User: The target is the SH3 domain of Metastasis-associated in colon cancer protein 1 from Pongo abelii.

Target sequence: NFTNYGVTLKAVLRQSKIDYFLEYFKGDTIALLGEGKVKVIGQSKVKEWYVGVLRGKIGLVHCKNVKVISK

Starting antibody Fv, numbered sequentially along each chain: VH: EVKLQESGPGLVAPSQSLSITCTVSGFSLIFYLDNWVRQPPGKGLEWLGMISGDGSTAYNSALKSRLSISKDNSKSQVFLKMNSLQTDDTARYYCARSGPAIILGGMDYWGQGTSVTVSS VL: DIELTQSPASLAVSLGQRATISCRASKSATYLGVNKMFWYQQKPGQPPKLLIYLASYRASGVPDRFWGSGSGTDFTLNIHPVEEEDAATYYCQHTDDNSITFGAGTKLEIK

Predicted structure:
């Protein structure tokens, strides 16, 4: 079992949904999948992403927006 | 609403080239992968290739020499070209969207497909 | 290149029973703790419909009676209880950086 959690440090909410990009409030707990950061195709490598699950949805969370906590 | 729609020639003579256009709406080709998949009548699914948001392509290794995928982001169109068609290229050709990262590579929206018959 | 072997090729299941469909990969489909395995349902005359992504997460609108499990080289799709509308062909699919592979499919019939 290698799942970690990320506590969000800010809100990200969108007027128009973009699939696979998570929306969250500050303080949400996101279950992080895998052991590392993933590459988003066509985007700057300066931005780094985790894959996570929040309220039944799987998607990307910007690494800078979470504090990782070990389970 | 996410939609994909294929448009192709229907009937093609052997040795000719196939060109199919996938027109998408409800999402941007910059953020997602677009895949081409075919299915011969009564048979399974065969992935042909994909084009990513940045225009990078990957192809089924067995077909790579005959395939070209390109797109026009401003027109929301993806193009498949296949050369040197033979009768066993007869199939329904689909375009399908997958997520913005390889790890999210499930194809969540598909077009209805366009039927292509290669007949001598 | 990864190969996917689905079994059985076909099965017939009574209403209300469990259908179990297997997908075996020729090498691990797990990368950094993430299962790069997907399941589709295809009914005659329709395109495939994504059911399960990353081995175990249901796509939007997919009922709880569909569930996936597995890791490494061995993956399953379970349908319980089986309903009449579940008659279809089911495909597993793997993805990596340069290729996508489908299994050959498993046809489910309702007896």
């Amino acid at each position: 079992n290698f799942t970690n959690y990320g506590v969000t440090l800010k809100a990200v909410l969108r007027q128009s949904k973009i699939d696979y990009f998570l929306e969250y409030f500050k303080g949400d707990t996101i279950a992080l999948l895998g052991e590392g950061k993933v590459k988003v195709i066509g985007q700057s490598k300066v931005k780094e992403w985790y894959v996570g699950v929040l309220r039944g949805k799987i998607g990307l969370v910007h690494c800078k927006n979470v504090k990782v906590i070990s389970k | 609403e996410v939609k994909l729609q294929e448009s192709g020639p229907g009937l093609v003579a052997p040795s000719q080239s196939l060109s199919i256009t996938c027109t998408v709406s409800g999402f941007s080709l910059i953020f997602y992968l677009d895949n081409w998949v075919r299915q011969p009548p009564g048979k399974g699914l065969e992935w042909l290739g994909m084009i990513s948001g940045d225009g990078s392509t990957a192809y089924n290794s067995a077909l790579k020499s005959r395939l070209s995928i390109s797109k026009d982001n401003s027109k929301s169109q993806v193009f498949l070209k296949m050369n040197s068609l033979q009768t066993d290229d007869t199939a329904r050709y689909y375009c399908a969207r997958s997520g913005p990262a390889i790890i999210l590579g499930g194809m969540d929206y598909w077009g209805q497909g366009t039927s292509v018959t290669v007949s001598s | 290149d990864i190969e996917l072997t689905q079994s059985p090729a076909s099965l017939a299941v009574s209403l209300g029973q469990r259908a179990t469909i297997s997908c075996r990969a020729s090498k691990s489909a797990t990368y950094l703790g993430v299962n790069k395995m997907f399941w589709y349902q295809q009914k005659p005359g329709q395109p495939p419909k994504l059911l399960i992504y990353l081995a175990s997460y249901r796509a939007s609108g997919v009922p709880d009676r569909f569930w996936g499990s597995g890791s490494g080289t061995d993956f399953t799709l379970n349908i319980h209880p089986v309903e009449e509308e579940d008659a279809a062909t089911y495909y597993c699919q793997h993805t990596d950086d340069n290729s996508i592979t489908f299994g050959a499919g498993t046809k489910l019939e309702i007896k």

Reply: Every structure here is computed, and each effect reflects how a model rates the predicted interface, not a measurement.

User: What happens with VH p.Leu33Ile, p.Arg97Leu and p.Ile102Thr together?

Reply: The variant scores below its parent, the starting design, and has no reliable pose. In the parent, VH Leu33 and Ile102 pack against target Ile41, while VH Arg97 forms a salt bridge with target Asp19. Leucine cannot supply that charge, though any of the three substitutions could be responsible.

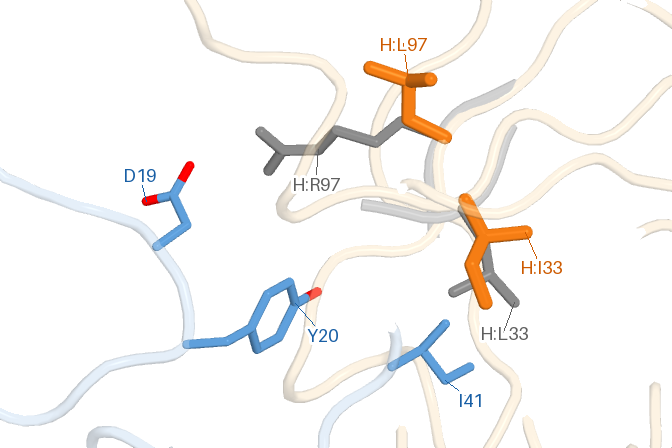
VH p.Arg97Leu and p.Leu33Ile overlaid on the parent's pose near target Asp19, Tyr20 and Ile41, with old side chains gray, new ones orange and target residues blue. Here and below, any dashes link polar atoms that lie close in one sampled model; the discussion ignores those that don't recur across predictions.

User: And VH p.Asp54Gln with VL p.Leu54Ile and p.Tyr57Val?

Reply: A predicted loss, with the binding mode uncertain. In the parent, VH Asp54 meets target Gly42, VL Leu54 meets target Ile58, and VL Tyr57 covers target Leu33 and Val53. Valine may be too short for that hydrophobic patch.

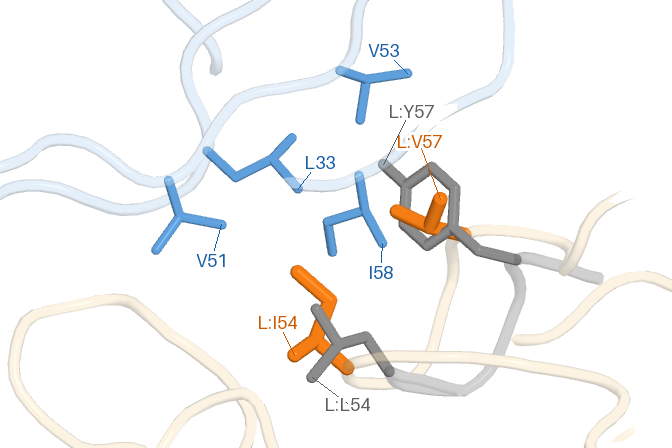
VL p.Tyr57Val and p.Leu54Ile beside target Leu33, Val53 and Ile58.

User: What about VH p.Gly53Lys?

Reply: It is predicted to be damaging, and the model cannot place the antibody with confidence. This CDR-H2 glycine only grazes target Ile41, so lysine may crowd the site or strain the loop.

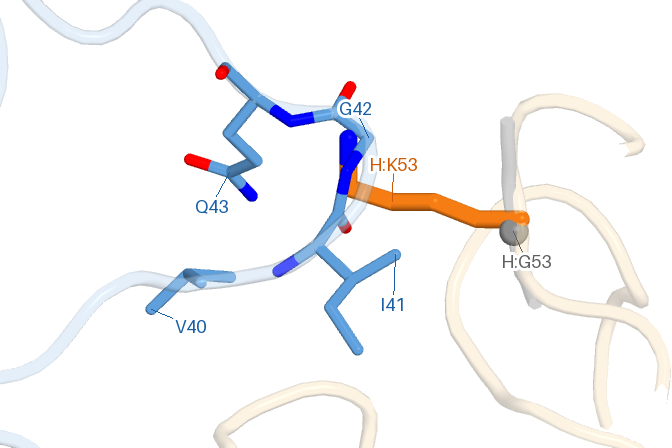
VH p.Gly53Lys overlaid on the parent's pose near target Ile41 and Gly42.

User: How do VH p.Leu104Gly and VL p.Gly33Glu fare?

Reply: They score below the parent, again without a dependable pose. Glycine removes the CDR-H3 side chain resting on target Tyr20 and Leu60, and glutamate adds bulk and charge near target Gly34. Either could hurt.

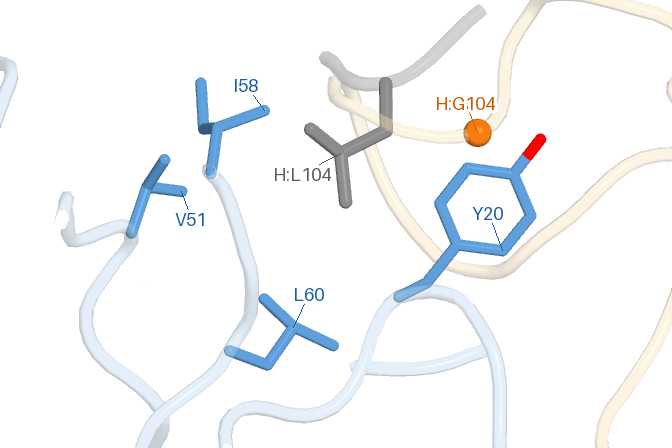
VH p.Leu104Gly beside target Tyr20 and Leu60.

User: And VH p.Ile103Val?

Reply: A predicted gain, and this variant becomes the parent. Both residues pack against target Val38, so the contacts do not explain the difference. The smaller side chain may simply fit better.

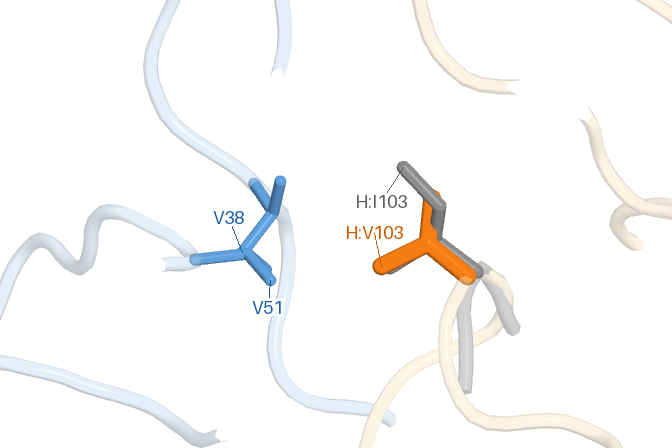
VH p.Ile103Val beside target Val38 and Val51.

User: What does VH p.Ala101Ile do?

Reply: It scores below the parent and yields no trustworthy pose. The CDR-H3 alanine lightly brushes target Lys39, Val40 and Ile41, where isoleucine may be too bulky.

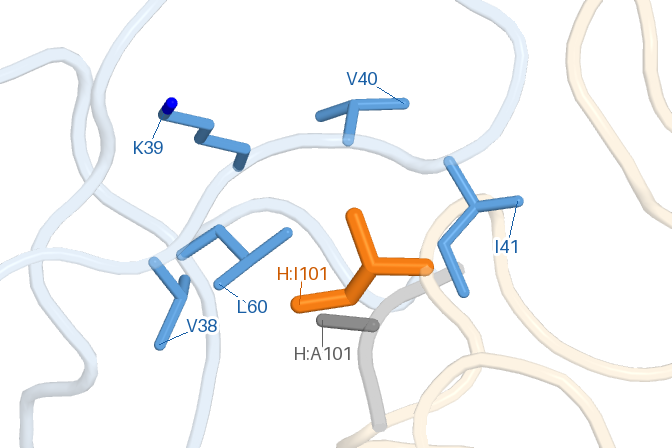
VH p.Ala101Ile beside target Lys39, Val40 and Ile41.

User: What about VL p.Val34Phe with p.Tyr57Trp?

Reply: The pair is predicted to be advantageous and is carried forward. In CDR-L1, valine hardly reaches target Leu33 and Gly34, whereas phenylalanine packs against both, plus Val38 and Val51. In CDR-L2, tryptophan keeps target Leu33 and Val53 and adds Phe2. Larger rings plausibly cover this nonpolar surface better, though their contributions cannot be separated.

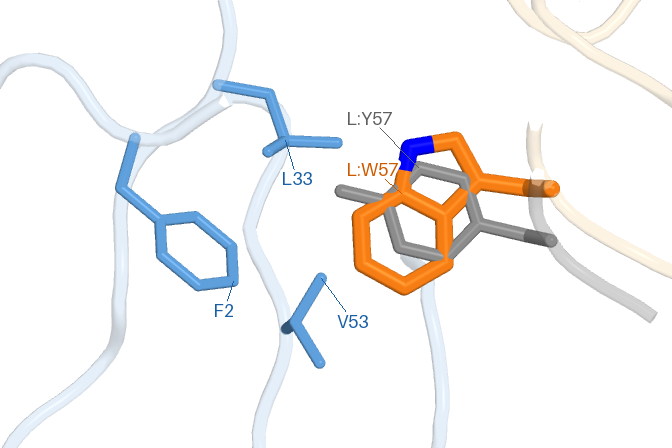
VL p.Tyr57Trp beside target Phe2, Leu33 and Val53.

User: And VL p.Leu32Lys?

Reply: It is predicted to be tolerated, scoring about level, so the parent stays. The backbone hydrogen bond to target Glu35 persists. New bonds to the backbone of target Lys37, and between VH Asp54 and target Gly42, bring no evident benefit.

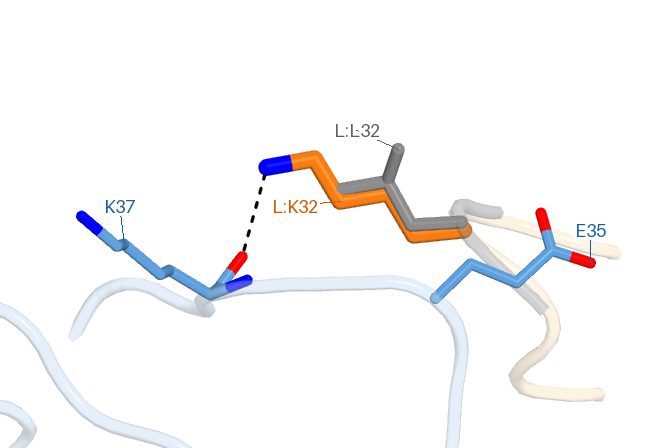
VL p.Leu32Lys beside target Glu35 and Lys37.

User: What follows from VL p.Gly33Glu and p.Phe34Asp?

Reply: A large predicted loss, with no convincing pose. Aspartate replaces the ring lying on target Leu33, Gly34, Val38 and Val51, and burying a charge there would be costly. The glutamate may also be repelled by nearby target Glu35.

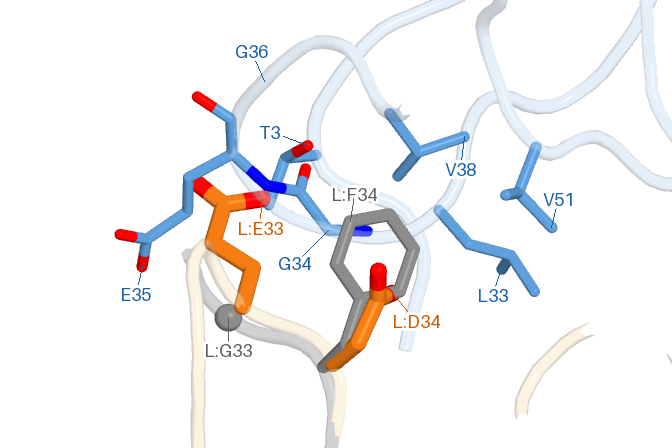
VL p.Phe34Asp and p.Gly33Glu overlaid on the parent's pose near target Leu33, Glu35, Val38 and Val51.

User: How about VH p.Phe31Asp and p.Leu33Tyr with VL p.Leu32Lys?

Reply: The variant scores level with the parent and is not kept. VH Asp31 largely gives up phenylalanine's packing on target Ile18, VH Tyr33 meets target Ile41 as leucine does, and VL Lys32 retains the backbone bond to target Glu35. Opposing effects could be cancelling.

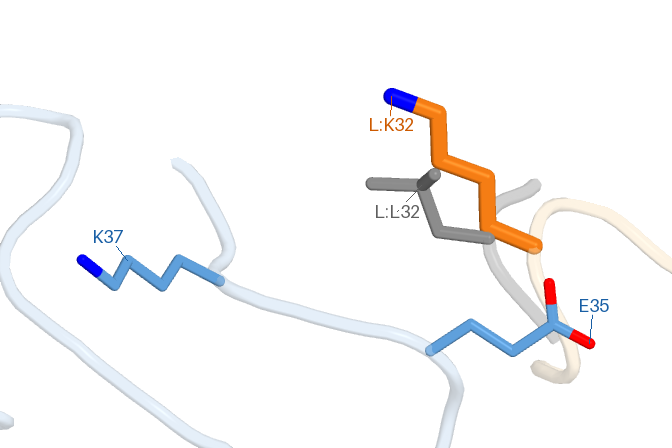
VL p.Leu32Lys beside target Glu35 and Lys37.

User: And VH p.Arg97Lys with p.Pro100Leu?

Reply: They score far below the parent. Lysine keeps the charge but loses the salt bridge to target Asp19, perhaps because it is shorter. Leucine preserves the backbone bond to target Ile41 but trades packing on Tyr20 for Val40, and lacks proline's rigidity. Both changes may loosen CDR-H3.

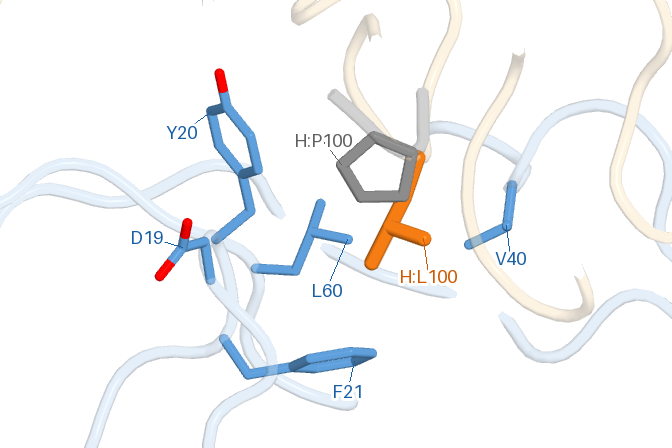
VH p.Pro100Leu beside target Tyr20, Phe21 and Val40.

User: What about VH p.Leu33Tyr with VL p.Ile100Ser?

Reply: This scores above the parent and replaces it. Tyrosine takes over leucine's packing on target Ile41, while VH Asp54 and Ile102 lose their contacts and VH Arg97 gains packing on target Asp19. Neither residue at VL 100 steadily touches the target. The source of the gain is unclear.

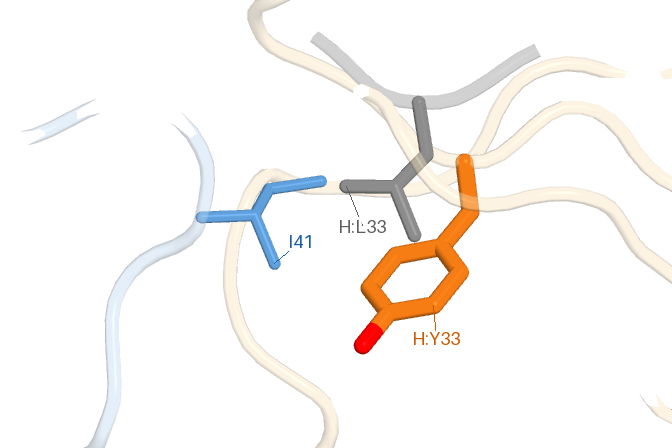
VH p.Leu33Tyr beside target Ile41.

User: And VL p.Leu32Lys with p.Thr95Leu?

Reply: The prediction is essentially unchanged, and the parent stands. VL 32 again holds target Glu35 through its backbone, which different side chains can support. VL 95, in CDR-L3, makes no lasting target contact either way.

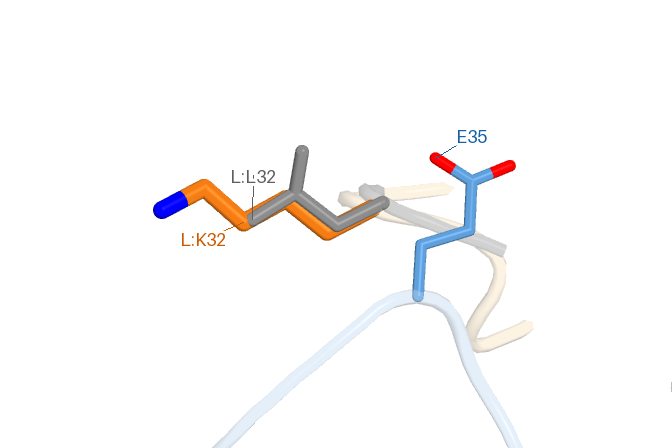
VL p.Leu32Lys beside target Glu35.

User: What do VH p.Phe31Asp, p.Tyr33Leu and p.Ala101Thr give?

Reply: A predicted loss. VH Thr101 adds packing on target Val38 and Leu60 and a hydrogen bond to the Lys39 backbone. VH Asp31 meets target Ile18, and VH Leu33 still meets target Ile41. Removing two CDR-H1 rings may outweigh the new bond, but the contacts do not settle it.

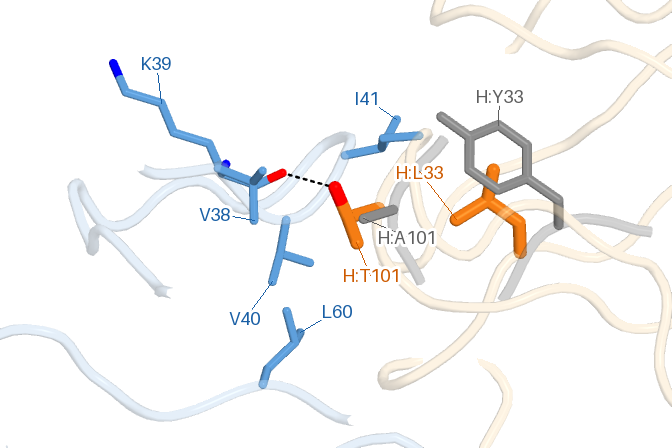
VH p.Ala101Thr and p.Tyr33Leu beside target Val38, Lys39 and Ile41.

User: What about VH p.Ala101Thr with VL p.Leu32Glu and p.Phe34Tyr?

Reply: This combination is predicted to be advantageous and becomes the parent. VH Thr101 packs on target Val38 and bonds to the Lys39 backbone. VL Glu32 keeps its bond to target Glu35 and adds a backbone bond to Gly36. VL Tyr34 retains the ring's packing and hydrogen-bonds to the backbones of target Gly36 and Val51. Satisfying these backbone groups probably helps, although no substitution is tested alone.

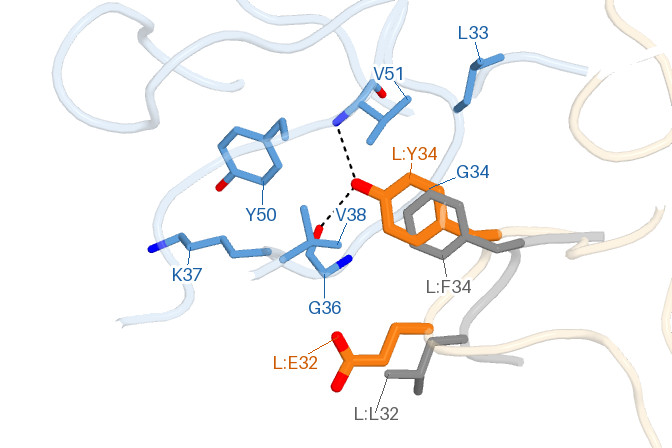
VL p.Phe34Tyr and p.Leu32Glu beside target Gly36, Val38 and Val51.

User: And VH p.Asp108Phe?

Reply: It is predicted to be severely damaging. Phenylalanine packs against target Asp19 and Tyr20 but cannot keep aspartate's hydrogen bond to Tyr20. The salt bridge from VH Arg97 to target Asp19 also disappears, suggesting that the aspartate helps organize this polar cluster.

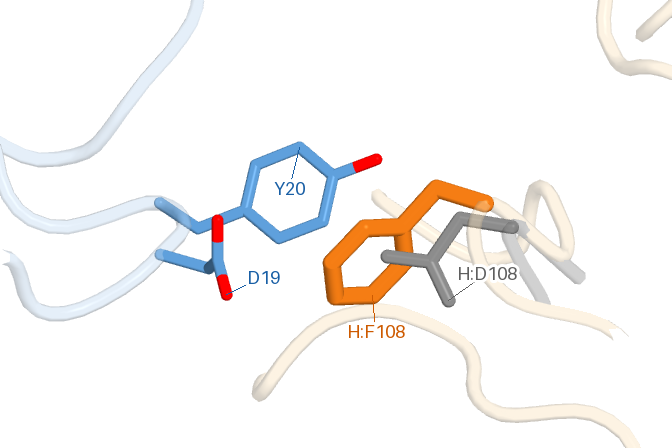
VH p.Asp108Phe beside target Asp19 and Tyr20.

User: How do VH p.Phe31Leu and p.Thr101Leu compare?

Reply: They score far below the parent. VH 31 shifts from target Ile18 and Gly42 to Phe21. VH Leu101 touches more residues than threonine but loses the bond to target Lys39, and VH Pro100 loses its backbone bond to target Ile41. As with isoleucine, bulk at VH 101 may displace the loop, though the other substitution could contribute.

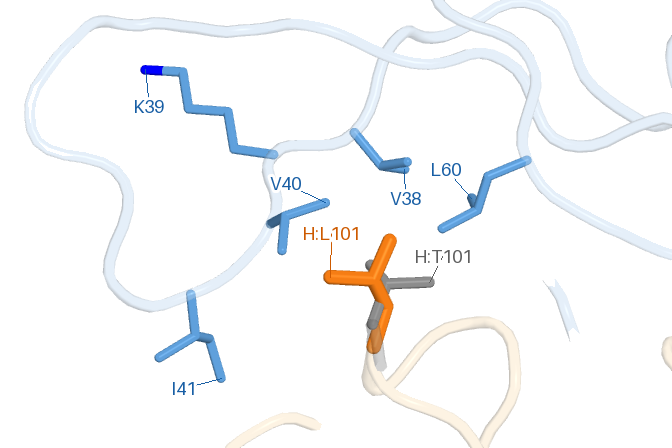
VH p.Thr101Leu beside target Val38, Lys39, Val40 and Ile41.

User: And VH p.Tyr33Phe with VL p.Tyr31Trp?

Reply: They are predicted to be tolerated, with no real gain, so the parent remains. VH Phe33 still packs on target Ile41, suggesting the hydroxyl is dispensable. VL Trp31 exchanges a hydrogen bond to target Lys47 for packing on Gly36 and Val38, possibly an even trade.

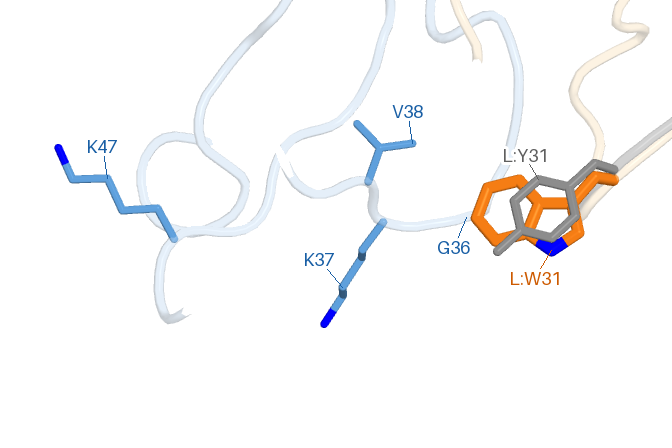
VL p.Tyr31Trp beside target Gly36, Val38 and Lys47.

User: Which design is best overall, and what does this target want?

Reply: The best carries VH p.Leu33Tyr, p.Ala101Thr and p.Ile103Val with VL p.Leu32Glu, p.Val34Tyr, p.Tyr57Trp and p.Ile100Ser. It scores far above the start, with a confidently predicted interface.

Final sequence: VH: EVKLQESGPGLVAPSQSLSITCTVSGFSLIFYYDNWVRQPPGKGLEWLGMISGDGSTAYNSALKSRLSISKDNSKSQVFLKMNSLQTDDTARYYCARSGPTIVLGGMDYWGQGTSVTVSS VL: DIELTQSPASLAVSLGQRATISCRASKSATYEGYNKMFWYQQKPGQPPKLLIYLASWRASGVPDRFWGSGSGTDFTLNIHPVEEEDAATYYCQHTDDNSSTFGAGTKLEIK

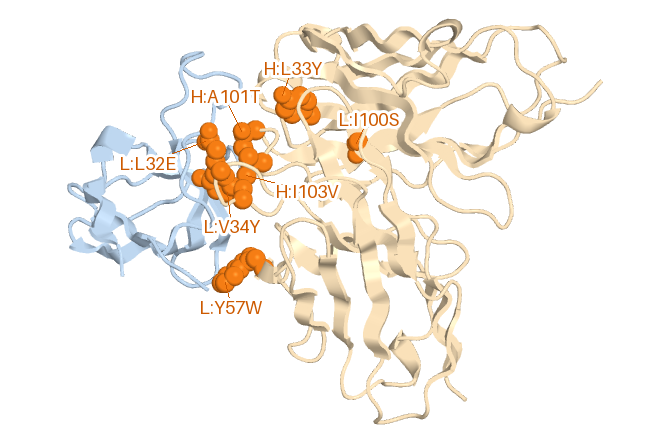
The final complex, with the target pale blue, the antibody pale orange and side chains that differ from the start as orange spheres.

The predictions favor a CDR-H3 with VH Arg97 and Asp108 holding target Asp19 and Tyr20, VH Pro100 bonding to the target Ile41 backbone, and hydrophobic VH Leu104 covering target Tyr20, Val51, Ile58 and Leu60. Beside target Val38, they prefer modest side chains: valine at VH 103 and threonine, which can bond to target Lys39, at VH 101.

Aromatic rings appear to suit VH 33 against target Ile41, VL 57 against target Val53, and VL 34, where tyrosine combines nonpolar packing with bonds to the target backbone. VL 32 binds mainly through its backbone and accepts varied side chains.

The predictions argue against lysine at VH 53, bulky aliphatic residues at VH 101, acidic residues at VL 33 and 34 together, and disrupting the polar contacts to target Asp19 and Tyr20.